Nanobody mutations at an interface with Bacteroidota thioredoxin

The target was thioredoxin from Bacteroidota.

Target sequence: MSQKFQELINSERPVLIDFFATWCQPCKVQSSVLTSVKENVGEKARIVKIDVDQFPAIAAEYGVRGVPTLAIFKNGQLLWKESGVHDVNTLTNLLNQHA

Starting nanobody: QVQLVESGGGLVQPGGSLRLSCAASGFTFSKYAMNWVRQPPGKGLEWVSGISSDGSFKTYADSVEGRFTIIRDNDKKMVYLQMTSLKTEDTAVYYCAKDSDSYSDFIVGFSLRGSEGQGTQVTVSS

Backbone model:
Amino acid sequence: MSQKFQELINSERPVLIDFFATWCQPCKVQSSVLTSVKENVGEKARIVKIDVDQFPAIAAEYGVRGVPTLAIFKNGQLLWKESGVHDVNTLTNLLNQHA
Amino acid sequence: QVQLVESGGGLVQPGGSLRLSCAASGFTFSKYAMNWVRQPPGKGLEWVSGISSDGSFKTYADSVEGRFTIIRDNDKKMVYLQMTSLKTEDTAVYYCAKDSDSYSDFIVGFSLRGSEGQGTQVTVSS
């Protein structure tokens, strides 16, 4: 599993990781935002969801202490990580900045 | 309106093989990652395998890696699970599941939430 995660983040396009849990109500608010973000960035970026209850080792490796937490990777490197709900403009600008 | 219909389960001996099928309708199949999830007798749900919307990336639980293969056919709106070297521990009801969100290009891990079929029983017994 860890090998497959490294393949996902080892992309020349920015990859936004959505660390979530099924019991997390703020994660639903973040999902609505991410729908708009994907419409804005299209194929310039990838968005990937990770269920932290099913893959706690990946979450722990990157210091994910709560959900939602978003992280942006490019070429295998962590570029940005923040917990909480973030808005459409913030996320779109971050992805375009690294695109 | 979303429908997922699993089939292909049955009774097999240890070491045997089965191929599960999942027929999808009622949504734009090619936009969603798909998963197989199973429920062993008297236990909770266990994620088995996932496949990205275009089929280019596949993931497996450690317990099935090397023995199971997930496949999708976007033209036919089908997901398959090819199972080989079956063990008694693989006995479960198997469900095909769709992620509820369309923004993700892939999902790693999944539990049943909202859109899954009736399941298909796999029994591995000597």

Every structure and outcome here was predicted, and nothing was measured.

The first mutant combined Y103K, S104R, F106W and F110E, and it scored below its parent, the starting nanobody. Binder Y103 had hydrogen-bonded to target D18 and lain against S31, L34, T35, I47 and K49. Binder S104 had touched target K49, F106 had rested on target L8 and V48, and the F110 backbone had bonded to target Q54. The mutant could not be placed reliably on the target, so its contacts were unknown. Losing the well-embedded tyrosine was one plausible cost, but no mutation could be singled out.

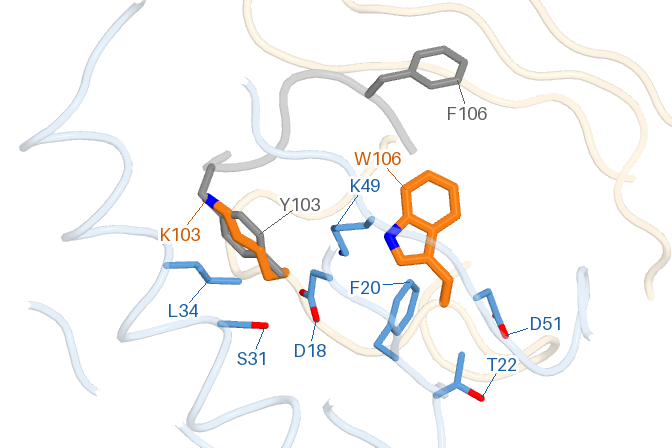
Binder F106W and Y103K are overlaid on the parent's pose near target D18, F20, S31, L34 and K49, with old side chains gray, new ones orange and target residues blue. In every panel, a dashed line is a polar contact in that particular model; the text follows the consensus of the predictions, so the two can differ.

K58T left the ranking about level and was not kept. Binder K58 had only grazed target K4, and the threonine made no lasting contact, which suggested that this side chain contributed little.

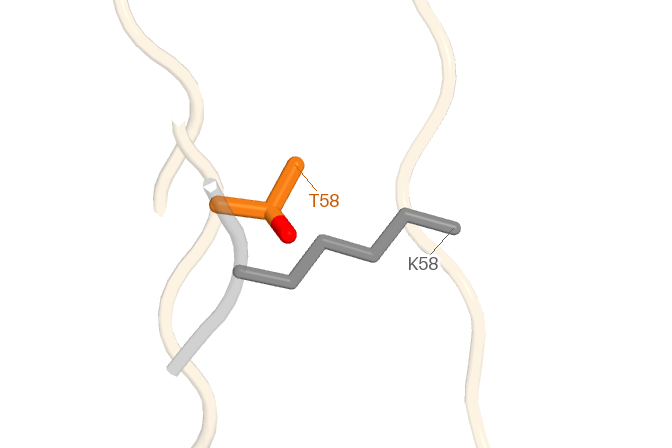
Binder K58T is shown with no target residue close enough to draw.

With F57L and V108E, computed binding went down. Binder F57 had leaned on target K4 and L8, while V108 had packed against target I50 and F55 and made backbone hydrogen bonds to K49 and D51. No dependable pose emerged. A carboxylate would probably be costly against those nonpolar side chains, although F57L might have shared the blame.

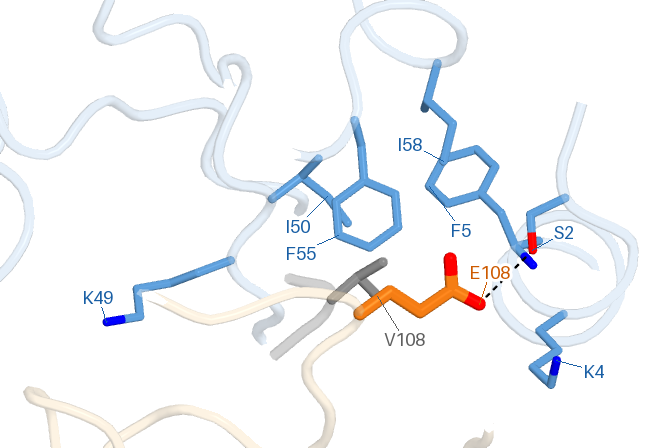
Binder V108E is shown with target residues including K49, I50 and F55.

D105L alone ranked lower than the parent. Binder D105 had formed a salt bridge with target K38 and hydrogen-bonded to the backbone of target I47 through both its main chain and its side chain. The mutant's placement was uncertain, but leucine has neither a charge nor a side-chain hydrogen-bonding group, so the loss of those polar contacts was the likely cause.

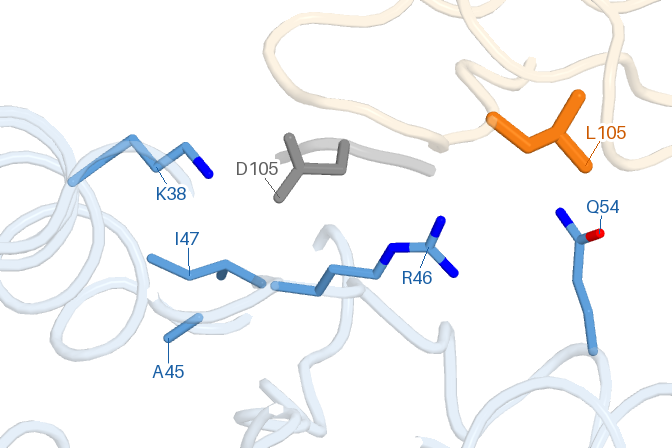
Binder D105L is overlaid on the parent's pose near target K38, A45, R46 and I47.

A mutant carrying S56E, F57I, F106L and I107Y scored far above the starting nanobody and became the parent. Binder S56 had lacked a steady partner, whereas E56 formed a salt bridge with target R46. Binder I57 kept the contact with target L8 and exchanged K4 for R46. Binder L106 still packed against target L8 and V48, adding a backbone hydrogen bond with I47 to the existing one with K49. Binder Y107 reached target F20 as well as K49.

Elsewhere, binder D54 also paired with target R46, binder D62 bonded to the backbone of target M1, and F110 settled against target Q54, while Y103 lost its contact with target K49. Acidic partners for the arginine and an aromatic ring against target F20 both offered reasonable explanations, but the gain belonged to the mutations as a group.

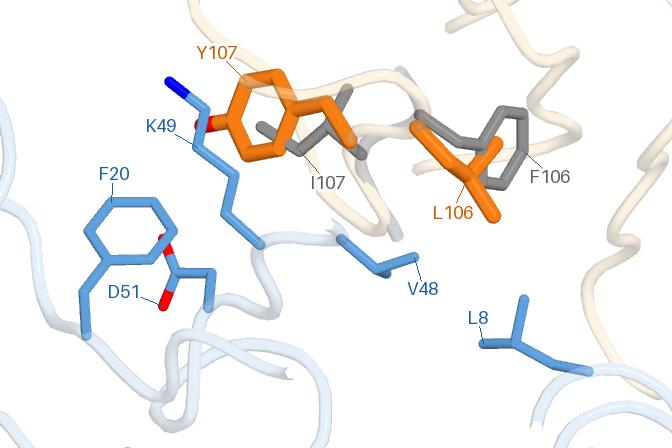
Binder F106L and I107Y are shown with target L8, F20, V48, K49 and D51.

D99Y, Y103W, L106I and V108A together ranked far lower than the new parent, and the model found no trustworthy arrangement. D99Y removed a charge that had paired with target K49, and Y103W removed the hydroxyl that had bonded to target D18 and S31. L106I reshaped the side chain on target L8 and V48, and V108A shortened the one on target M1, I50 and F55. Any of these could have contributed.

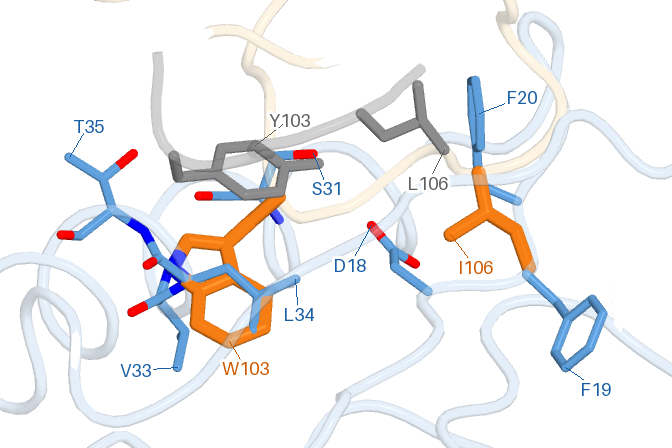
Binder Y103W and L106I are overlaid on the parent's pose near target D18, F20, S31, L34 and T35.

Computed binding went down sharply with K58D, D99Y, D105G and F110L. In the parent, binder D99 and D105 had formed salt bridges with target K49 and K38, respectively. Binder K58 had bonded to target K4 through its backbone, and F110 had contacted target Q54. Without a reliable pose the cause stayed open, though removing the acidic partners of target K49 and K38 was a natural suspect.

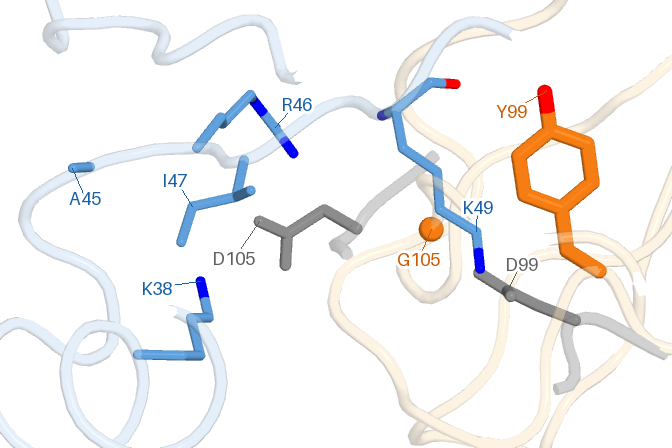
Binder D105G and D99Y are overlaid on the parent's pose near target K38, I47 and K49.

D105Y by itself scored far below the parent. It could not be docked with confidence, and tyrosine had no negative charge to offer target K38 and much more bulk to fit beside the backbone of target I47. Since leucine had also fared worse here, the position appeared to need the compact carboxylate of aspartate.

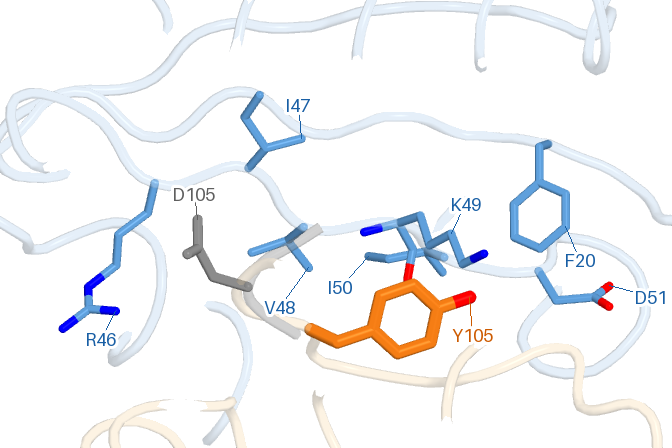
Binder D105Y is overlaid on the parent's pose near target F20 and R46 through D51.

The pair S100D and F110E ranked far lower. Binder S100 had only brushed target K49, while F110 had packed against target Q54 and bonded to it through the backbone. The new contacts could not be established. Lost ring packing, or crowding of negative charge beside binder D99 and D101, might have explained the drop. Placing another acid near a target lysine was evidently no guarantee of a gain.

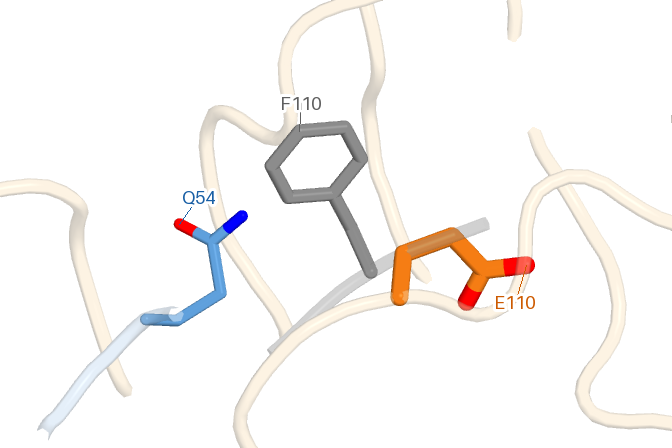
Binder F110E is shown with target Q54.

L106I, Y107D, G109R and F110I sent computed binding far down and left no well-defined complex. In the parent, this stretch of the binder had run along the target, with L106 on L8 and V48, Y107 on F20 and K49, G109 skimming Q54 and F55, and F110 on Q54. The mutant gave up aromatic rings and put a long, charged side chain in place of glycine, but those effects could not be separated.

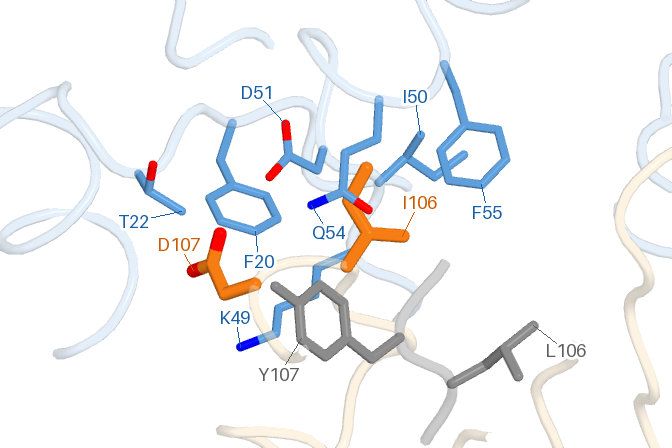
Binder L106I and Y107D are overlaid on the parent's pose near target F20, K49, I50 and D51.

S53T scored far above the parent and was carried forward. Neither serine nor threonine at binder position 53 held a steady contact with the target, so the contacts did not explain the gain. The branched side chain might have steadied its own loop, but that was conjecture.

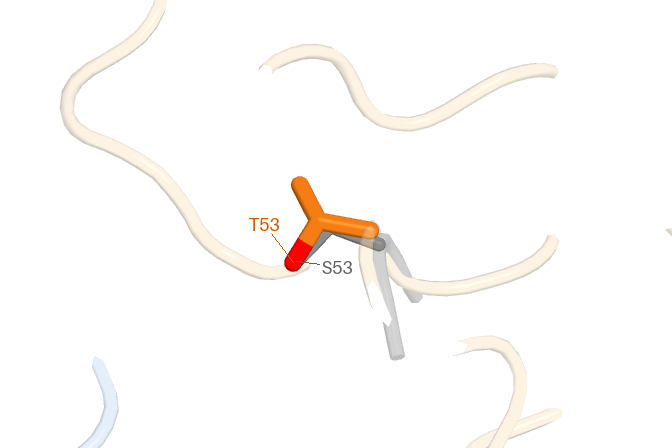
Binder S53T is shown with no target residue near enough to appear.

Adding K58T and V108L gave a mutant that ranked higher and became the parent. Binder position 58 kept its backbone hydrogen bond to target K4. Binder L108 retained the backbone bonds to target K49 and D51 and the packing on I50 and F55, though it no longer touched M1. Binder T59 also lost contact with target M1, S104 left target K49, and F110 lost its backbone bond to target Q54.

The larger leucine might have filled the nonpolar patch better. The earlier neutral result for K58T was consistent with that reading, but it came from a different parent, and V108L was never tried alone.

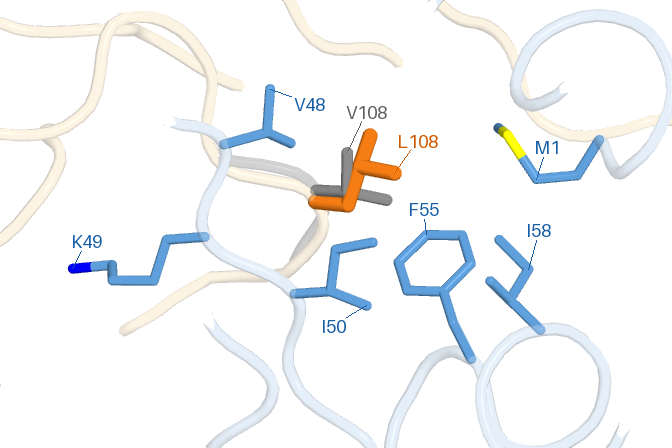
Binder V108L is shown with target M1, V48, K49, I50, F55 and I58.

Y107D ranked far lower than this parent. Binder Y107 had packed against target F20 and K49. The aspartate stayed on K49 and even formed a salt bridge with it, but lost F20. Binder S100 also lost a hydrogen bond to target K49 and F110 came off target Q54, while S104 and L108 picked up contacts with target K49 and V48, respectively. The new charge pair apparently could not replace the ring's packing, perhaps because the lysine already had acidic partners.

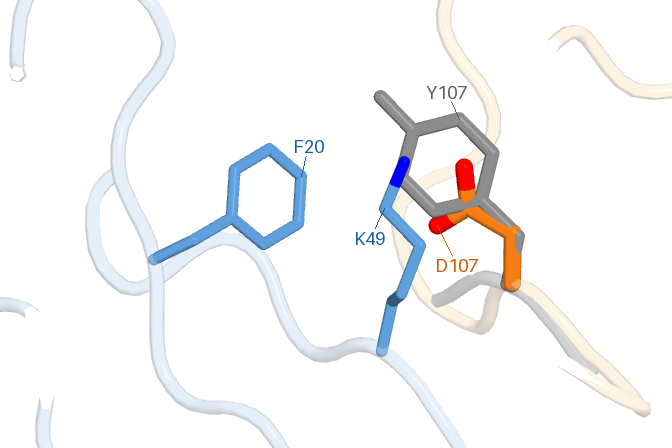
Binder Y107D is shown with target F20 and K49.

With Y107P and F110Y, computed binding went down steeply. Binder P107 touched target K49 but not F20, and Y110 made a backbone hydrogen bond to target Q54 in place of the earlier packing. Binder L106 lost its contact with target V48 and its backbone bond to K49, and binder W47 left target F55, although S104 regained target K49. Proline might have distorted the backbone pairing in addition to removing the aromatic ring, but its effect was not isolated from that of F110Y.

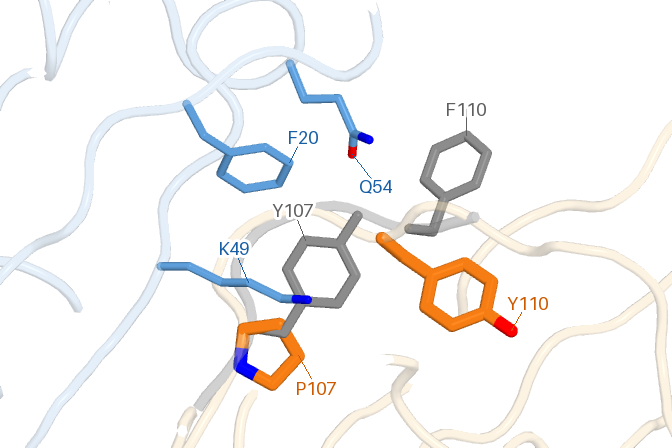
Binder Y107P and F110Y are shown with target F20, K49 and Q54.

The single mutation Y107Q scored far below the parent. Glutamine packed against target K49 and hydrogen-bonded to it, while binder S104 regained target K49 and the F110 backbone bonded to target Q54. Contact with target F20 was again missing. Aspartate, proline and glutamine all shared that loss, which supported the inference that tyrosine mattered for its packing against F20.

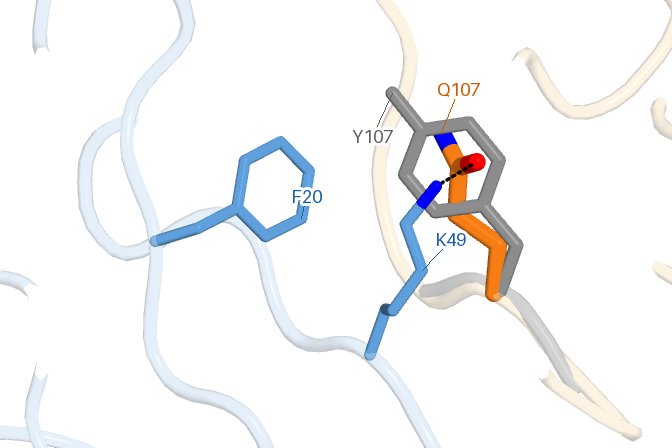
Binder Y107Q is shown with target F20 and K49.

L106Y ranked far lower. Tyrosine kept the packing on target L8 and V48 and the backbone bond to K49, and added a backbone bond to I47. Binder I57 gained contact with target L8, E65 formed a salt bridge with target K4, and L108 touched target M1. These contacts did not account for the drop. A bulky ring with a polar hydroxyl might have suited this nonpolar site less well than leucine.

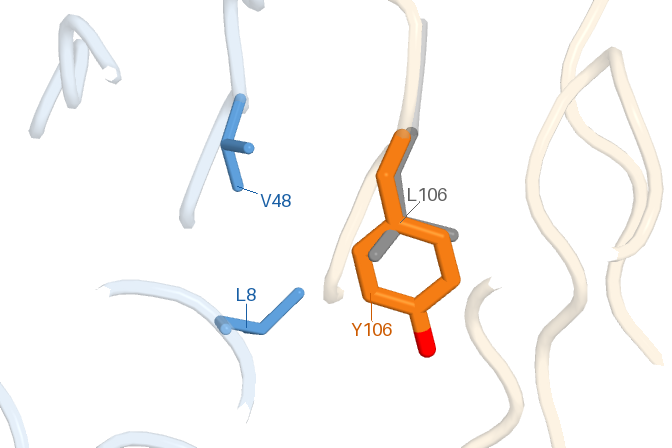
Binder L106Y is shown with target L8 and V48.

The best design overall carried S53T, S56E, F57I, K58T, F106L, I107Y and V108L. It ranked far higher than the starting nanobody, and its interface was predicted with confidence.

Final nanobody: QVQLVESGGGLVQPGGSLRLSCAASGFTFSKYAMNWVRQPPGKGLEWVSGISTDGEITTYADSVEGRFTIIRDNDKKMVYLQMTSLKTEDTAVYYCAKDSDSYSDLYLGFSLRGSEGQGTQVTVSS

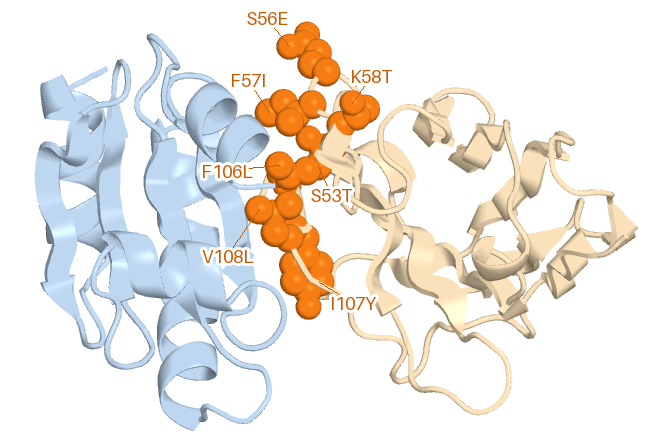
The whole final complex is shown with the target pale blue, the binder pale orange and the side chains that differ from the start as orange spheres.

The predictions favored a binder whose residues 105 to 108 paired, backbone to backbone, with the target strand at I47, K49 and D51. Along that stretch they preferred aspartate at 105 for target K38, leucine at 106 for target L8 and V48, tyrosine at 107 for target F20 and K49, and a nonpolar side chain such as leucine at 108 for target I50 and F55. Single mutations supported the choices at 105, 106 and 107, as well as threonine at binder position 53, which helped without a steady target contact.

Around that core, the favored design kept binder Y103 against target D18 and the helix bearing S31, L34 and T35. It set binder D99 and D101 beside target K49, binder E56 and I57 on target R46, binder W47 on target M1 and F55, and F110 on target Q54, though none of these was tested alone. The predictions argued against removing the carboxylate at 105, putting tyrosine at 106, or trading the ring at 107 for a polar bond to target K49. Proline at 107 and glutamate at 108 or 110 also appeared only in poorer mutants, always alongside other mutations. Added contacts alone were an unreliable guide to better predicted binding.